The target is a stress responsive protein from Bacteroidota, or possibly one domain of it: MIKHIVMMRLVELDIREKESQRRLIKEKLEALQGVVPSLISMEVGLNTSDRDVAFDLVLVSTFKDEAGLEAYRLHPEHVLVLNFLRSLVKETAVTDYYLD

The starting binder is an antibody Fv, made of a heavy and a light variable domain: VH: EVKLEESGAELVRPGASVTLSCAASGYTFTSHLMHWVKQPPVGGLEWIGTLLPVDNDAAYNQNFKGRATLTADKSSSTAYMELRSLTSEDSAVYYCTRLPIPDELFDDDYARDYWGQGTSVTVSS VL: DIQMTQSPSSLSASLGGKVTITCQSSQDIDYLLGWYQHKPGKGPRLLIHYTDELEPDIPSRFSGSGSGRDYSFSISNLEPEDTATYYCLQADGNVFTFGAGTKLELK

Here is the predicted structure of the unmutated complex.
């Protein structure tokens, strides 16, 4: 089992637009559950911290193995979500690790 | 260095089938999509289909559904296109290509396009 | 399926000049459009992706613009090596549509 974790920092937006876009991003990413066969689970968390170092949101996803993760990355529905994110995200951080 | 090496020219009869190959090197074969494109002697480029090598899954242009089959052999990093029920309309140059795909980093590090040299298929009686 | 209408079908232009090629889609494609160069005896080459983002090593005299259904591609300071056929490509996940192409010849 692999955990795939991606934290995202959005471009400069006013507070209301940022909140609206974060909810839309959560909806689009979580909708991949059941659509992308290799995606075991997807959870998107919205940041509540006021710290400057905090990212705006995080996805936490699970796959059976590296082949499943690659199939997800290349899946057309995931690619459409990435194209939507392209103009909204200025920075990402990624951690992948194996589960015992 | 990324390379896509296609199989040699084919001369085939109407009604036959042909299988074209595209051997990939210089990158992780299962980390990218593979596309096939038709260049007829007259007219412009036409997308045939897209192969996902990691799962051996494919999507097709409606004009080629039922006649084209895209597959991959992961052990040899080779993509294949079988085209069936050939007519003179299928005489063309066929390319395999690796087109750019968005990456979760959203930077300039996404892959460039790479094209095979093209395979000429001639359908004649 | 998305329809791509590319115009003109051919152009003749002088060295050092400028040309503009257009593509119109049958529906809004939200910047998901690239521009390709194709020379005889060679495979196609991507010049611009996502409407206006130049590929590495592509000279800045190539440019793209557009939104919605209407997209443009321009070459300034034309050089002899620019003689080619140019295509737009709409790429929407796993569905791809080429324009009919524009043949550019230089005097």
């Amino acid at each position: 089992m692999i955990k795939h974790i991606v934290m995202m920092r959005l471009v400069e937006l006013d507070i209301r637009e940022k909140e609206s876009q974060r909810r839309l991003i959560k909806e689009k990413l979580e909708a991949l559950q059941g659509v992308v066969p290799s995606l075991i689970s997807m959870e998107v968390g919205l940041n509540t911290s006021d710290r400057d170092v905090a990212f705006d949101l995080v996805l936490v996803s699970t796959f059976k193995d590296e082949a499943g993760l690659e199939a997800y990355r290349l899946h057309p529905e995931h690619v459409l979500v990435l194209n939507f994110l392209r103009s909204l995200v200025k920075e990402t951080a990624v951690t992948d690790y194996y589960l015992d | 260095e990324v390379k896509l090496e296609e199989s040699g020219a084919e001369l085939v009869r109407p009604g036959a089938s042909v299988t074209l190959s595209c051997a990939a090197s210089g990158y992780t074969f299962t980390s990218h999509l593979m596309h096939w494109v038709k260049q007829p002697p007259v007219g412009g480029l036409e997308w045939i289909g897209t192969l996902l090598p990691v799962d051996n899954d494919a999507a097709y242009n409606q004009n080629f559904k039922g006649r084209a089959t895209l597959t991959a052999d992961k052990s040899s990093s080779t993509a294949y296109m079988e085209l069936r029920s050939l007519t003179s309309e299928d005489s063309a140059v066929y390319y395999c290509t690796r087109l750019p795909i968005p990456d979760e980093l959203f930077d300039d590090d996404y892959a460039r396009d790479y094209w095979g040299q093209g395979t000429s298929v001639t359908v004649s009686s | 399926d998305i329809q791509m209408t590319q115009s003109p079908s051919s152009l003749s232009a002088s060295l050092g000049g400028k040309v503009t090629i257009t593509c119109q889609s049958s529906q809004d494609i939200d910047y998901l459009l690239g521009w390709y160069q194709h020379k005889p005896g060679k495979g196609p080459r991507l010049l611009i992706h996502y409407t206006d983002e130049l590929e590495p090593d592509i000279p800045s005299r190539f440019s793209g613009s557009g939104s919605g259904r209407d997209y443009s591609f321009s070459i300034s300071n034309l050089e002899p090596e620019d003689t080619a056929t140019y295509y737009c490509l709409q790429a929407d996940g796993n569905v791809f549509t080429f324009g009919a192409g524009t043949k550019l010849e230089l005097k």

The site is largely a helical surface running from target Ala67 to Ser87, with nonpolar side chains such as Leu74, Val79 and Leu82 among polar and charged ones. Beside it lie Val89 in a loop and His4, Val6, Thr92 and Val94 in strands. Residues are numbered sequentially along each chain, without an antibody numbering scheme. All the structures and binding outcomes here come from computation, not measurement.

What happens with the light-chain swap G93M, in CDR-L3, where glycine only grazes target Pro76 and Leu80? The variant ranks far lower than the start, and the model cannot place it reliably on the target. There may be too little room for methionine, or the loop may need glycine's flexibility.

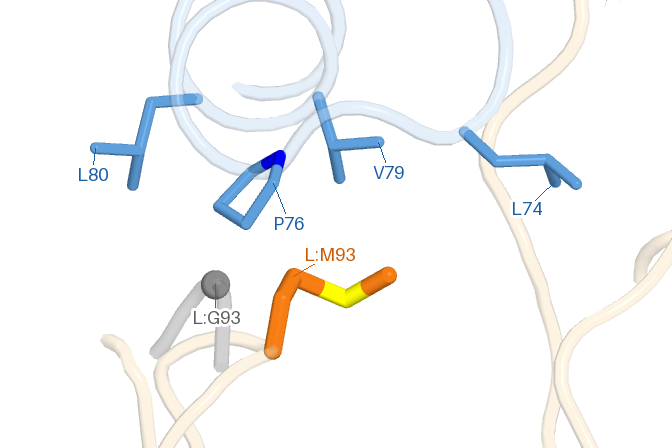
Light-chain G93M near target Leu74, Pro76, Val79 and Leu80, with the old side chain gray, the new one orange and target residues blue. These views use one predicted model apiece and draw its polar contacts as dashes; the text follows the consensus of the predictions, so the two can differ.

How about heavy-chain P102F together with light-chain Y50L? Pro102 in CDR-H3 rests against target Val79 and Leu82, and Tyr50 in CDR-L2 lies along target Arg86. The predicted effect is strongly negative, with no dependable binding arrangement. Losing proline's rigidity could unsettle its loop, and leucine offers arginine no aromatic face, but either swap might be responsible.

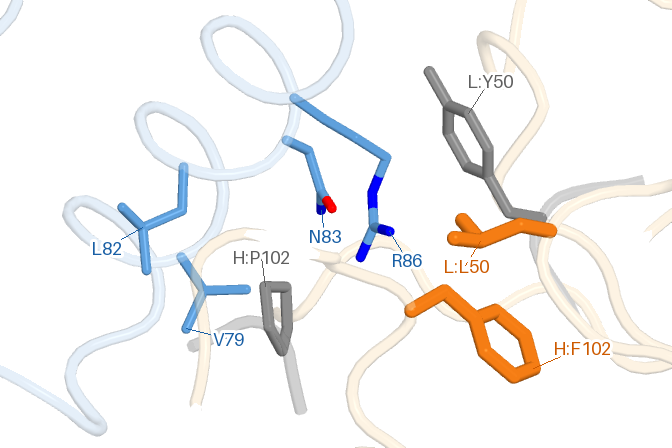
Heavy-chain P102F and light-chain Y50L, laid onto the earlier pose, with target Val79, Leu82 and Arg86.

Can proline stand in for heavy-chain Glu104? This CDR-H3 residue hydrogen-bonds to target His4 and, through its backbone, to target Thr92. E104P is predicted to be highly deleterious, and its position on the target becomes uncertain. Proline has no carboxylate or backbone NH and restricts the loop's shape, so it probably cannot meet the strands as glutamate does.

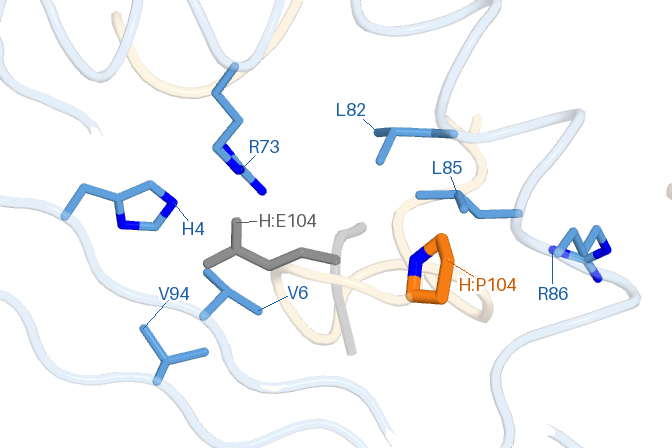
Heavy-chain E104P with target His4, Val6, Arg73 and Val94.

What if the light chain takes both L32H and Y50S? Leu32 in CDR-L1 sits against target Asn83, next to Tyr50's contact with target Arg86. This variant ranks far lower and finds no convincing placement. Both new side chains are polar and serine is small, so the pair may give up too much packing against the helix.

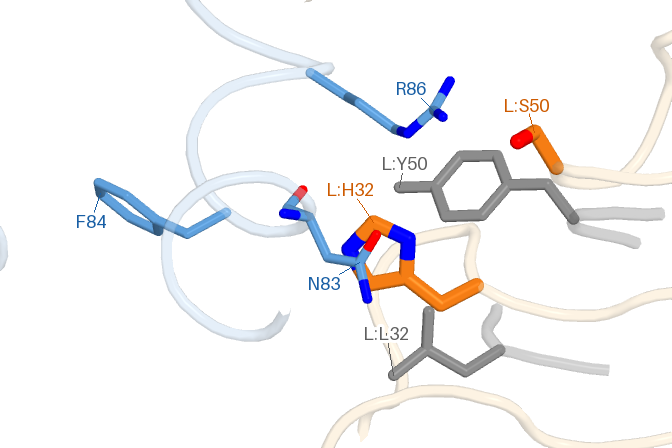
Light-chain L32H and Y50S with target Asn83, Phe84 and Arg86.

What do heavy-chain L52F and F106Y do together? Leu52 in CDR-H2 touches target Leu74, while Phe106 in CDR-H3 nestles among target Leu82, Leu85, Arg86 and Val89. They are predicted to be very harmful, leaving the complex poorly defined. A ring at 52 may crowd Leu74, or tyrosine's hydroxyl may be buried without a partner in a mostly nonpolar patch.

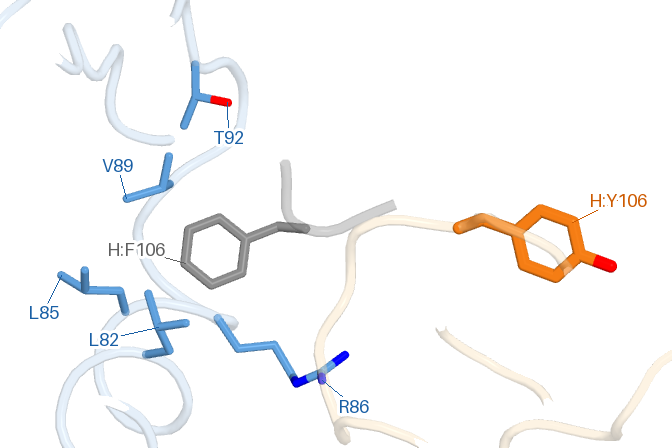
Heavy-chain F106Y, laid onto the earlier pose, with target Leu82, Leu85, Arg86 and Val89.

How does heavy-chain V54H fare alongside light-chain D92S? Val54 in CDR-H2 lies against target Ala67, Glu70 and Ala71, and Asp92 in CDR-L3 just brushes target Leu80. The pair ranks well below the start, with no trustworthy model of the complex. Alanines let a compact valine come close to the helix, where histidine might not fit, though the serine could also contribute.

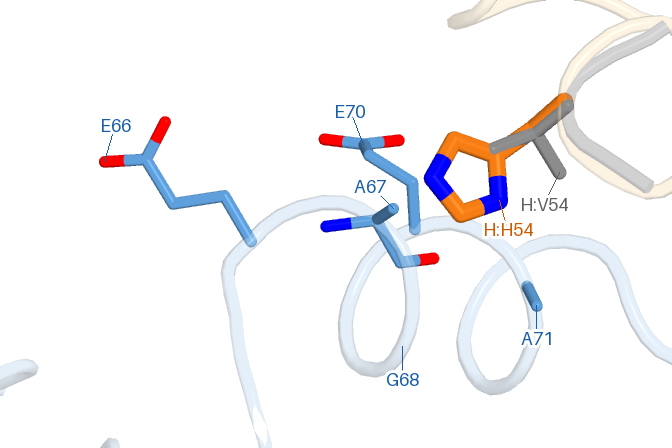
Heavy-chain V54H, laid onto the earlier pose, with target Ala67, Glu70 and Ala71.

What follows from heavy-chain L33P, which replaces a CDR-H1 leucine in contact with target Leu74? The predicted effect is sharply negative, and the binder has no clear position. Proline may distort the backbone here, so the result need not mean that leucine's side chain is required.

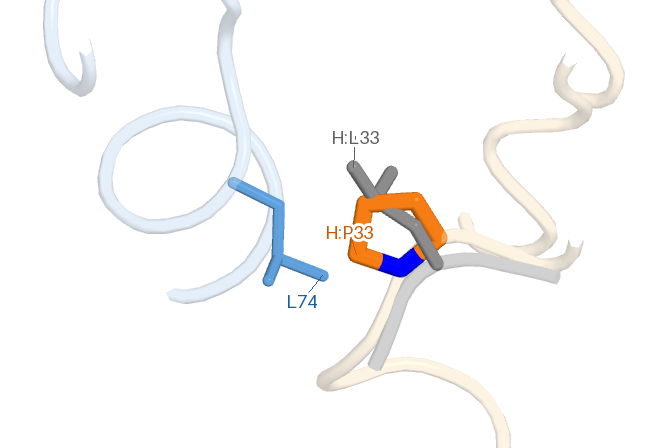
Heavy-chain L33P, laid onto the earlier pose, with target Leu74.

And heavy-chain L52A, which shortens the CDR-H2 leucine touching the same target Leu74? It ranks higher and becomes the best design so far. Ala52 makes no consistent contact with the target, so the contacts do not explain the gain. Perhaps a smaller side chain relieves crowding, which would also fit the earlier result with phenylalanine.

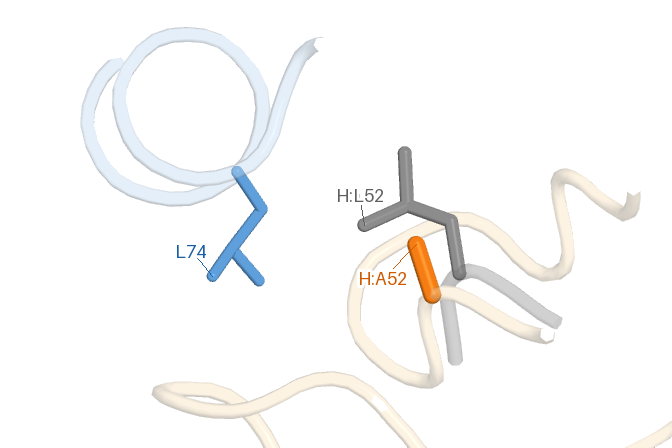
Heavy-chain L52A with target Leu74.

With Ala52 in place, what comes of heavy-chain D55N and I101Q? Asp55 in CDR-H2 skims target Ala71, and Ile101 in CDR-H3 presses on target Leu74 and Val79. The pair is predicted to be beneficial, and both swaps join the best design so far. Asn55 still only skims Ala71, while Gln101 keeps just a light touch on Leu74. In this design, heavy-chain Glu104 forms a salt bridge with target Arg73. Removing a negative charge near target Glu70 might help, as might removing a branched side chain beside Leu74, but neither swap is tested alone.

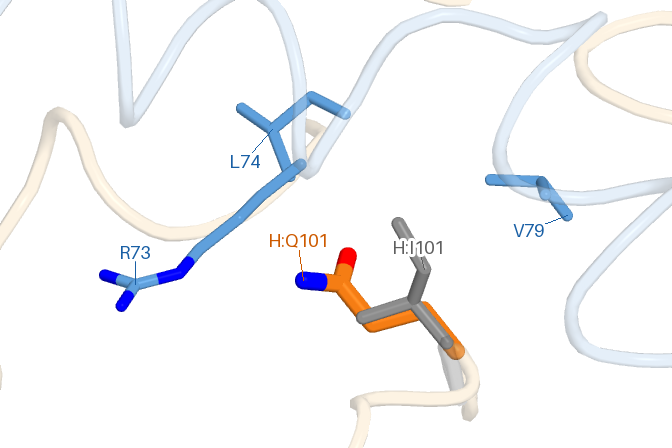
Heavy-chain I101Q with target Arg73, Leu74 and Val79.

What about heavy-chain D103T, at a CDR-H3 aspartate that hardly reaches target Leu82? It ranks lower than the best design so far and is dropped. Thr103 settles against target Arg73, and heavy-chain Leu105 picks up target Leu82, Leu85 and Val89. However, the heavy chain loses the contacts of Val54 with target Glu70 and Pro102 with target Leu82, along with Glu104's backbone hydrogen bond to target Thr92. The loop appears to shift, and the new packing seemingly fails to repay those losses.

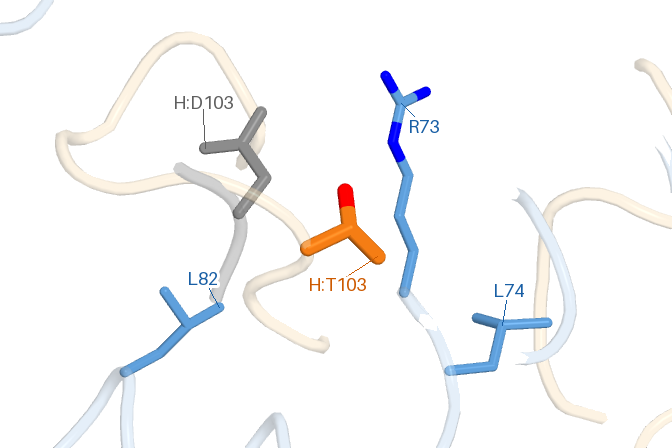
Heavy-chain D103T with target Arg73, Leu74 and Leu82.

What happens when heavy-chain H32R accompanies E104P? His32 in CDR-H1 grazes target Leu74, and Glu104 holds its salt bridge to target Arg73 and its backbone bond to target Thr92. The combination is predicted to be severely deleterious, and no reliable complex emerges. Proline at 104 did similar damage alone, so it is the likely cause, and arginine's part is unknown.

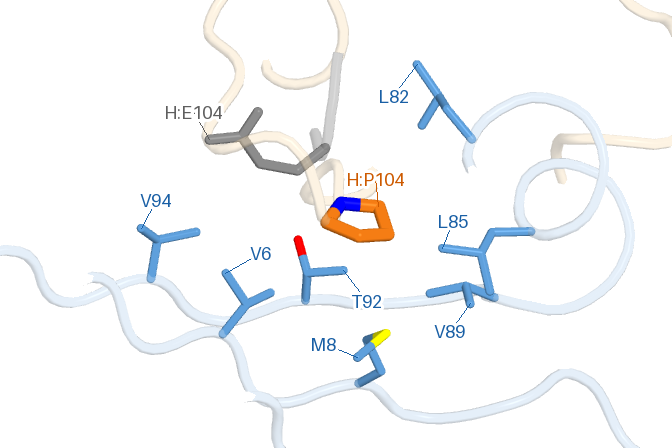
Heavy-chain E104P with target Val6, Leu82, Thr92 and Val94.

How does the binder respond to heavy-chain L33F with light-chain Y50E? Leu33 contacts target Leu74, and Tyr50 contacts target Arg86. The variant ranks far lower, without a credible fit to the target. Phenylalanine may be too bulky beside Leu74. Glutamate could pair with arginine in principle, but it removes the ring and adds a negative charge near light-chain Glu53, which already forms a salt bridge with Arg86. The two effects cannot be separated.

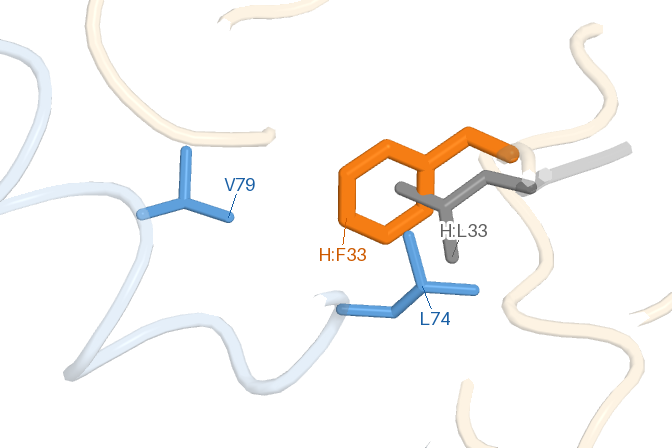
Heavy-chain L33F with target Leu74 and Val79.

What if heavy-chain Q101I restores the original isoleucine, in company with E104P? Gln101 lightly touches target Leu74, and Glu104 bonds to target Arg73 and Thr92. The predicted effect is again strongly negative, with the binder's placement unresolved. Since the starting design accommodates isoleucine, proline is the more plausible cause.

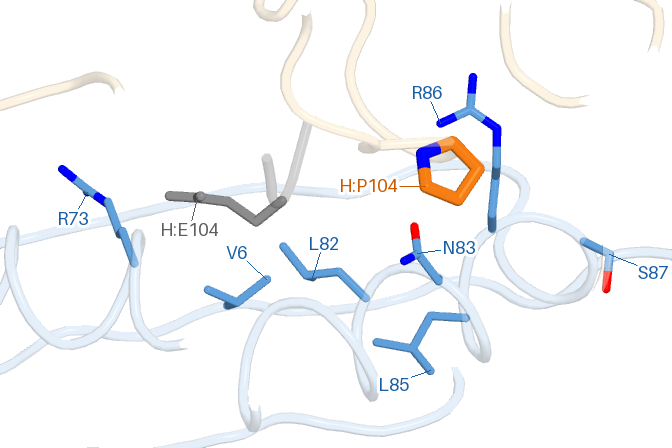
Heavy-chain E104P, laid onto the earlier pose, with target Val6, Arg73, Leu82 and Arg86.

Where do heavy-chain N55A and P102F lead? Asn55 is at the edge of target Ala71, and Pro102 rests on target Val79 and Leu82. Together they are predicted to be very harmful, and the model settles on no dependable arrangement. Phenylalanine at 102 has now fared badly with two different partners, which suggests, without isolating it, that this spot suits a compact, rigid residue.

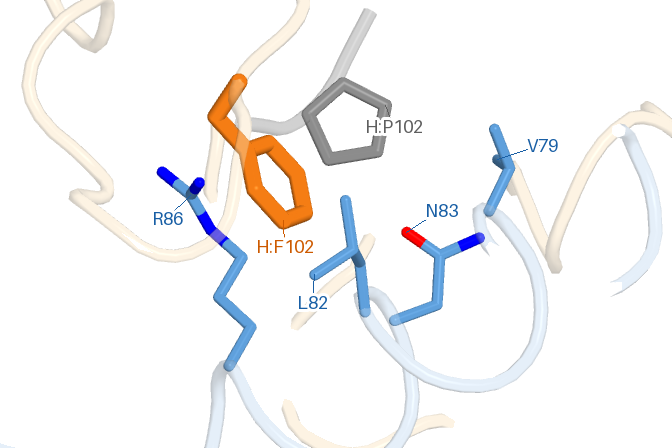
Heavy-chain P102F with target Val79, Leu82, Asn83 and Arg86.

What is the effect of two glycines, heavy-chain A52G and light-chain N94G? Ala52 now just brushes target Leu74, and Asn94 in CDR-L3 lies against target Pro76. This variant ranks far lower and cannot be positioned with confidence. Glycine removes packing surface and loosens the backbone, which could matter in either loop.

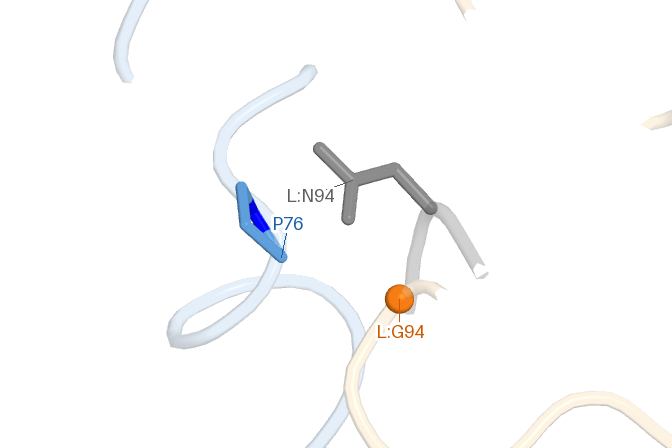
Light-chain N94G, laid onto the earlier pose, with target Pro76.

How do heavy-chain T30R and Q101W perform? Thr30 in CDR-H1 hydrogen-bonds to target Glu70, and Gln101 has only its faint contact with target Leu74. They are predicted to be strongly deleterious. Arg30 forms a salt bridge with target Glu66 in place of the Glu70 bond, and Trp101 packs against target Leu74 and Val79. These contacts look attractive and do not explain the fall. The lost hydrogen bond or crowding by tryptophan might.

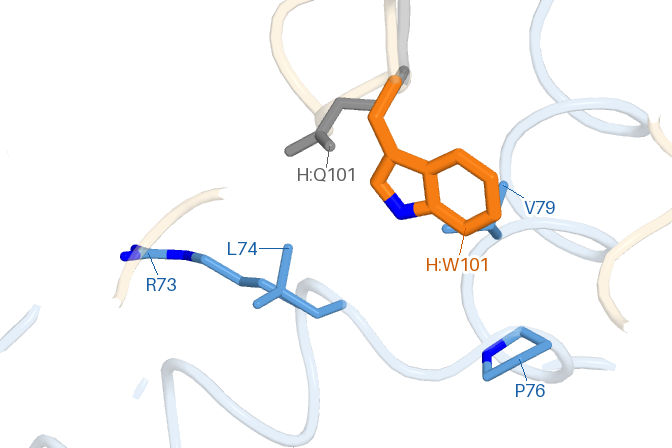
Heavy-chain Q101W with target Arg73, Leu74, Pro76 and Val79.

What results from heavy-chain L33A with light-chain L32M, whose leucines touch target Leu74 and Asn83 respectively? The pair is predicted to be helpful, and both swaps are kept. Ala33 only grazes Leu74, and Met32 maintains the contact with Asn83. Elsewhere in the heavy chain, Ala52 now packs against Leu74, and Glu104 against target Val6. Less bulk at 33, with no proline to constrain the backbone, may let the binder seat more closely, although flexible methionine could equally deserve credit.

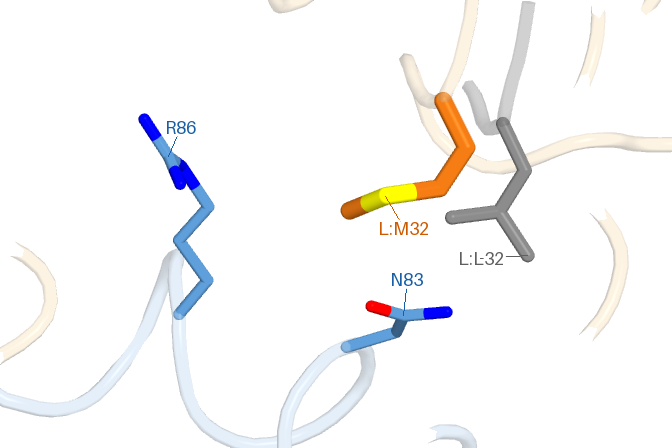
Light-chain L32M with target Asn83 and Arg86.

That variant is the best overall. It carries heavy-chain L33A, L52A, D55N and I101Q plus light-chain L32M, ranks far higher than the start, and has a confidently predicted interface: VH: EVKLEESGAELVRPGASVTLSCAASGYTFTSHAMHWVKQPPVGGLEWIGTLAPVNNDAAYNQNFKGRATLTADKSSSTAYMELRSLTSEDSAVYYCTRLPQPDELFDDDYARDYWGQGTSVTVSS VL: DIQMTQSPSSLSASLGGKVTITCQSSQDIDYMLGWYQHKPGKGPRLLIHYTDELEPDIPSRFSGSGSGRDYSFSISNLEPEDTATYYCLQADGNVFTFGAGTKLELK

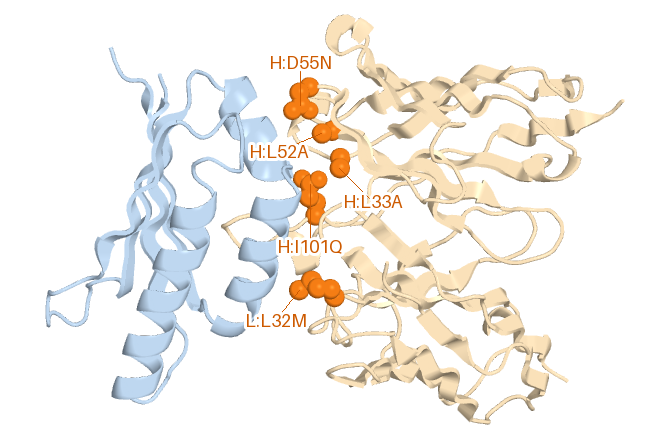
The whole final complex, with the target pale blue, the binder pale orange and the side chains that differ from the start as orange spheres.

For this target, the predictions favor room around Leu74: alanine at heavy-chain 52 and, on the evidence of paired swaps, alanine at 33 and glutamine at 101. Aromatic replacements at these positions appear only in variants that rank far lower. Nearby, the favored design keeps compact heavy-chain Val54 against target Ala67, Glu70 and Ala71, a neutral asparagine at 55, and Thr30 as a hydrogen-bond partner for target Glu70.

CDR-H3 carries much of the modelled interface. The predictions favor rigid Pro102 on target Val79 and Leu82, aspartate over threonine at 103, and nonpolar Phe106 among target Leu82, Leu85, Arg86 and Val89. Heavy-chain Glu104 packs on target Val6 and Val94, with Leu105 also reaching Val94. Glu104's side-chain partners vary, but its backbone bond to target Thr92 is present in the starting and final designs alike.

In the light chain, the favored pattern is aromatic Tyr50 and acidic Glu53 at target Arg86, a flexible nonpolar side chain at 32 against target Asn83, and Asn94 against target Pro76. The clearest things to avoid, each predicted to be very harmful on its own, are proline at heavy-chain 33 or 104 and methionine in place of light-chain Gly93.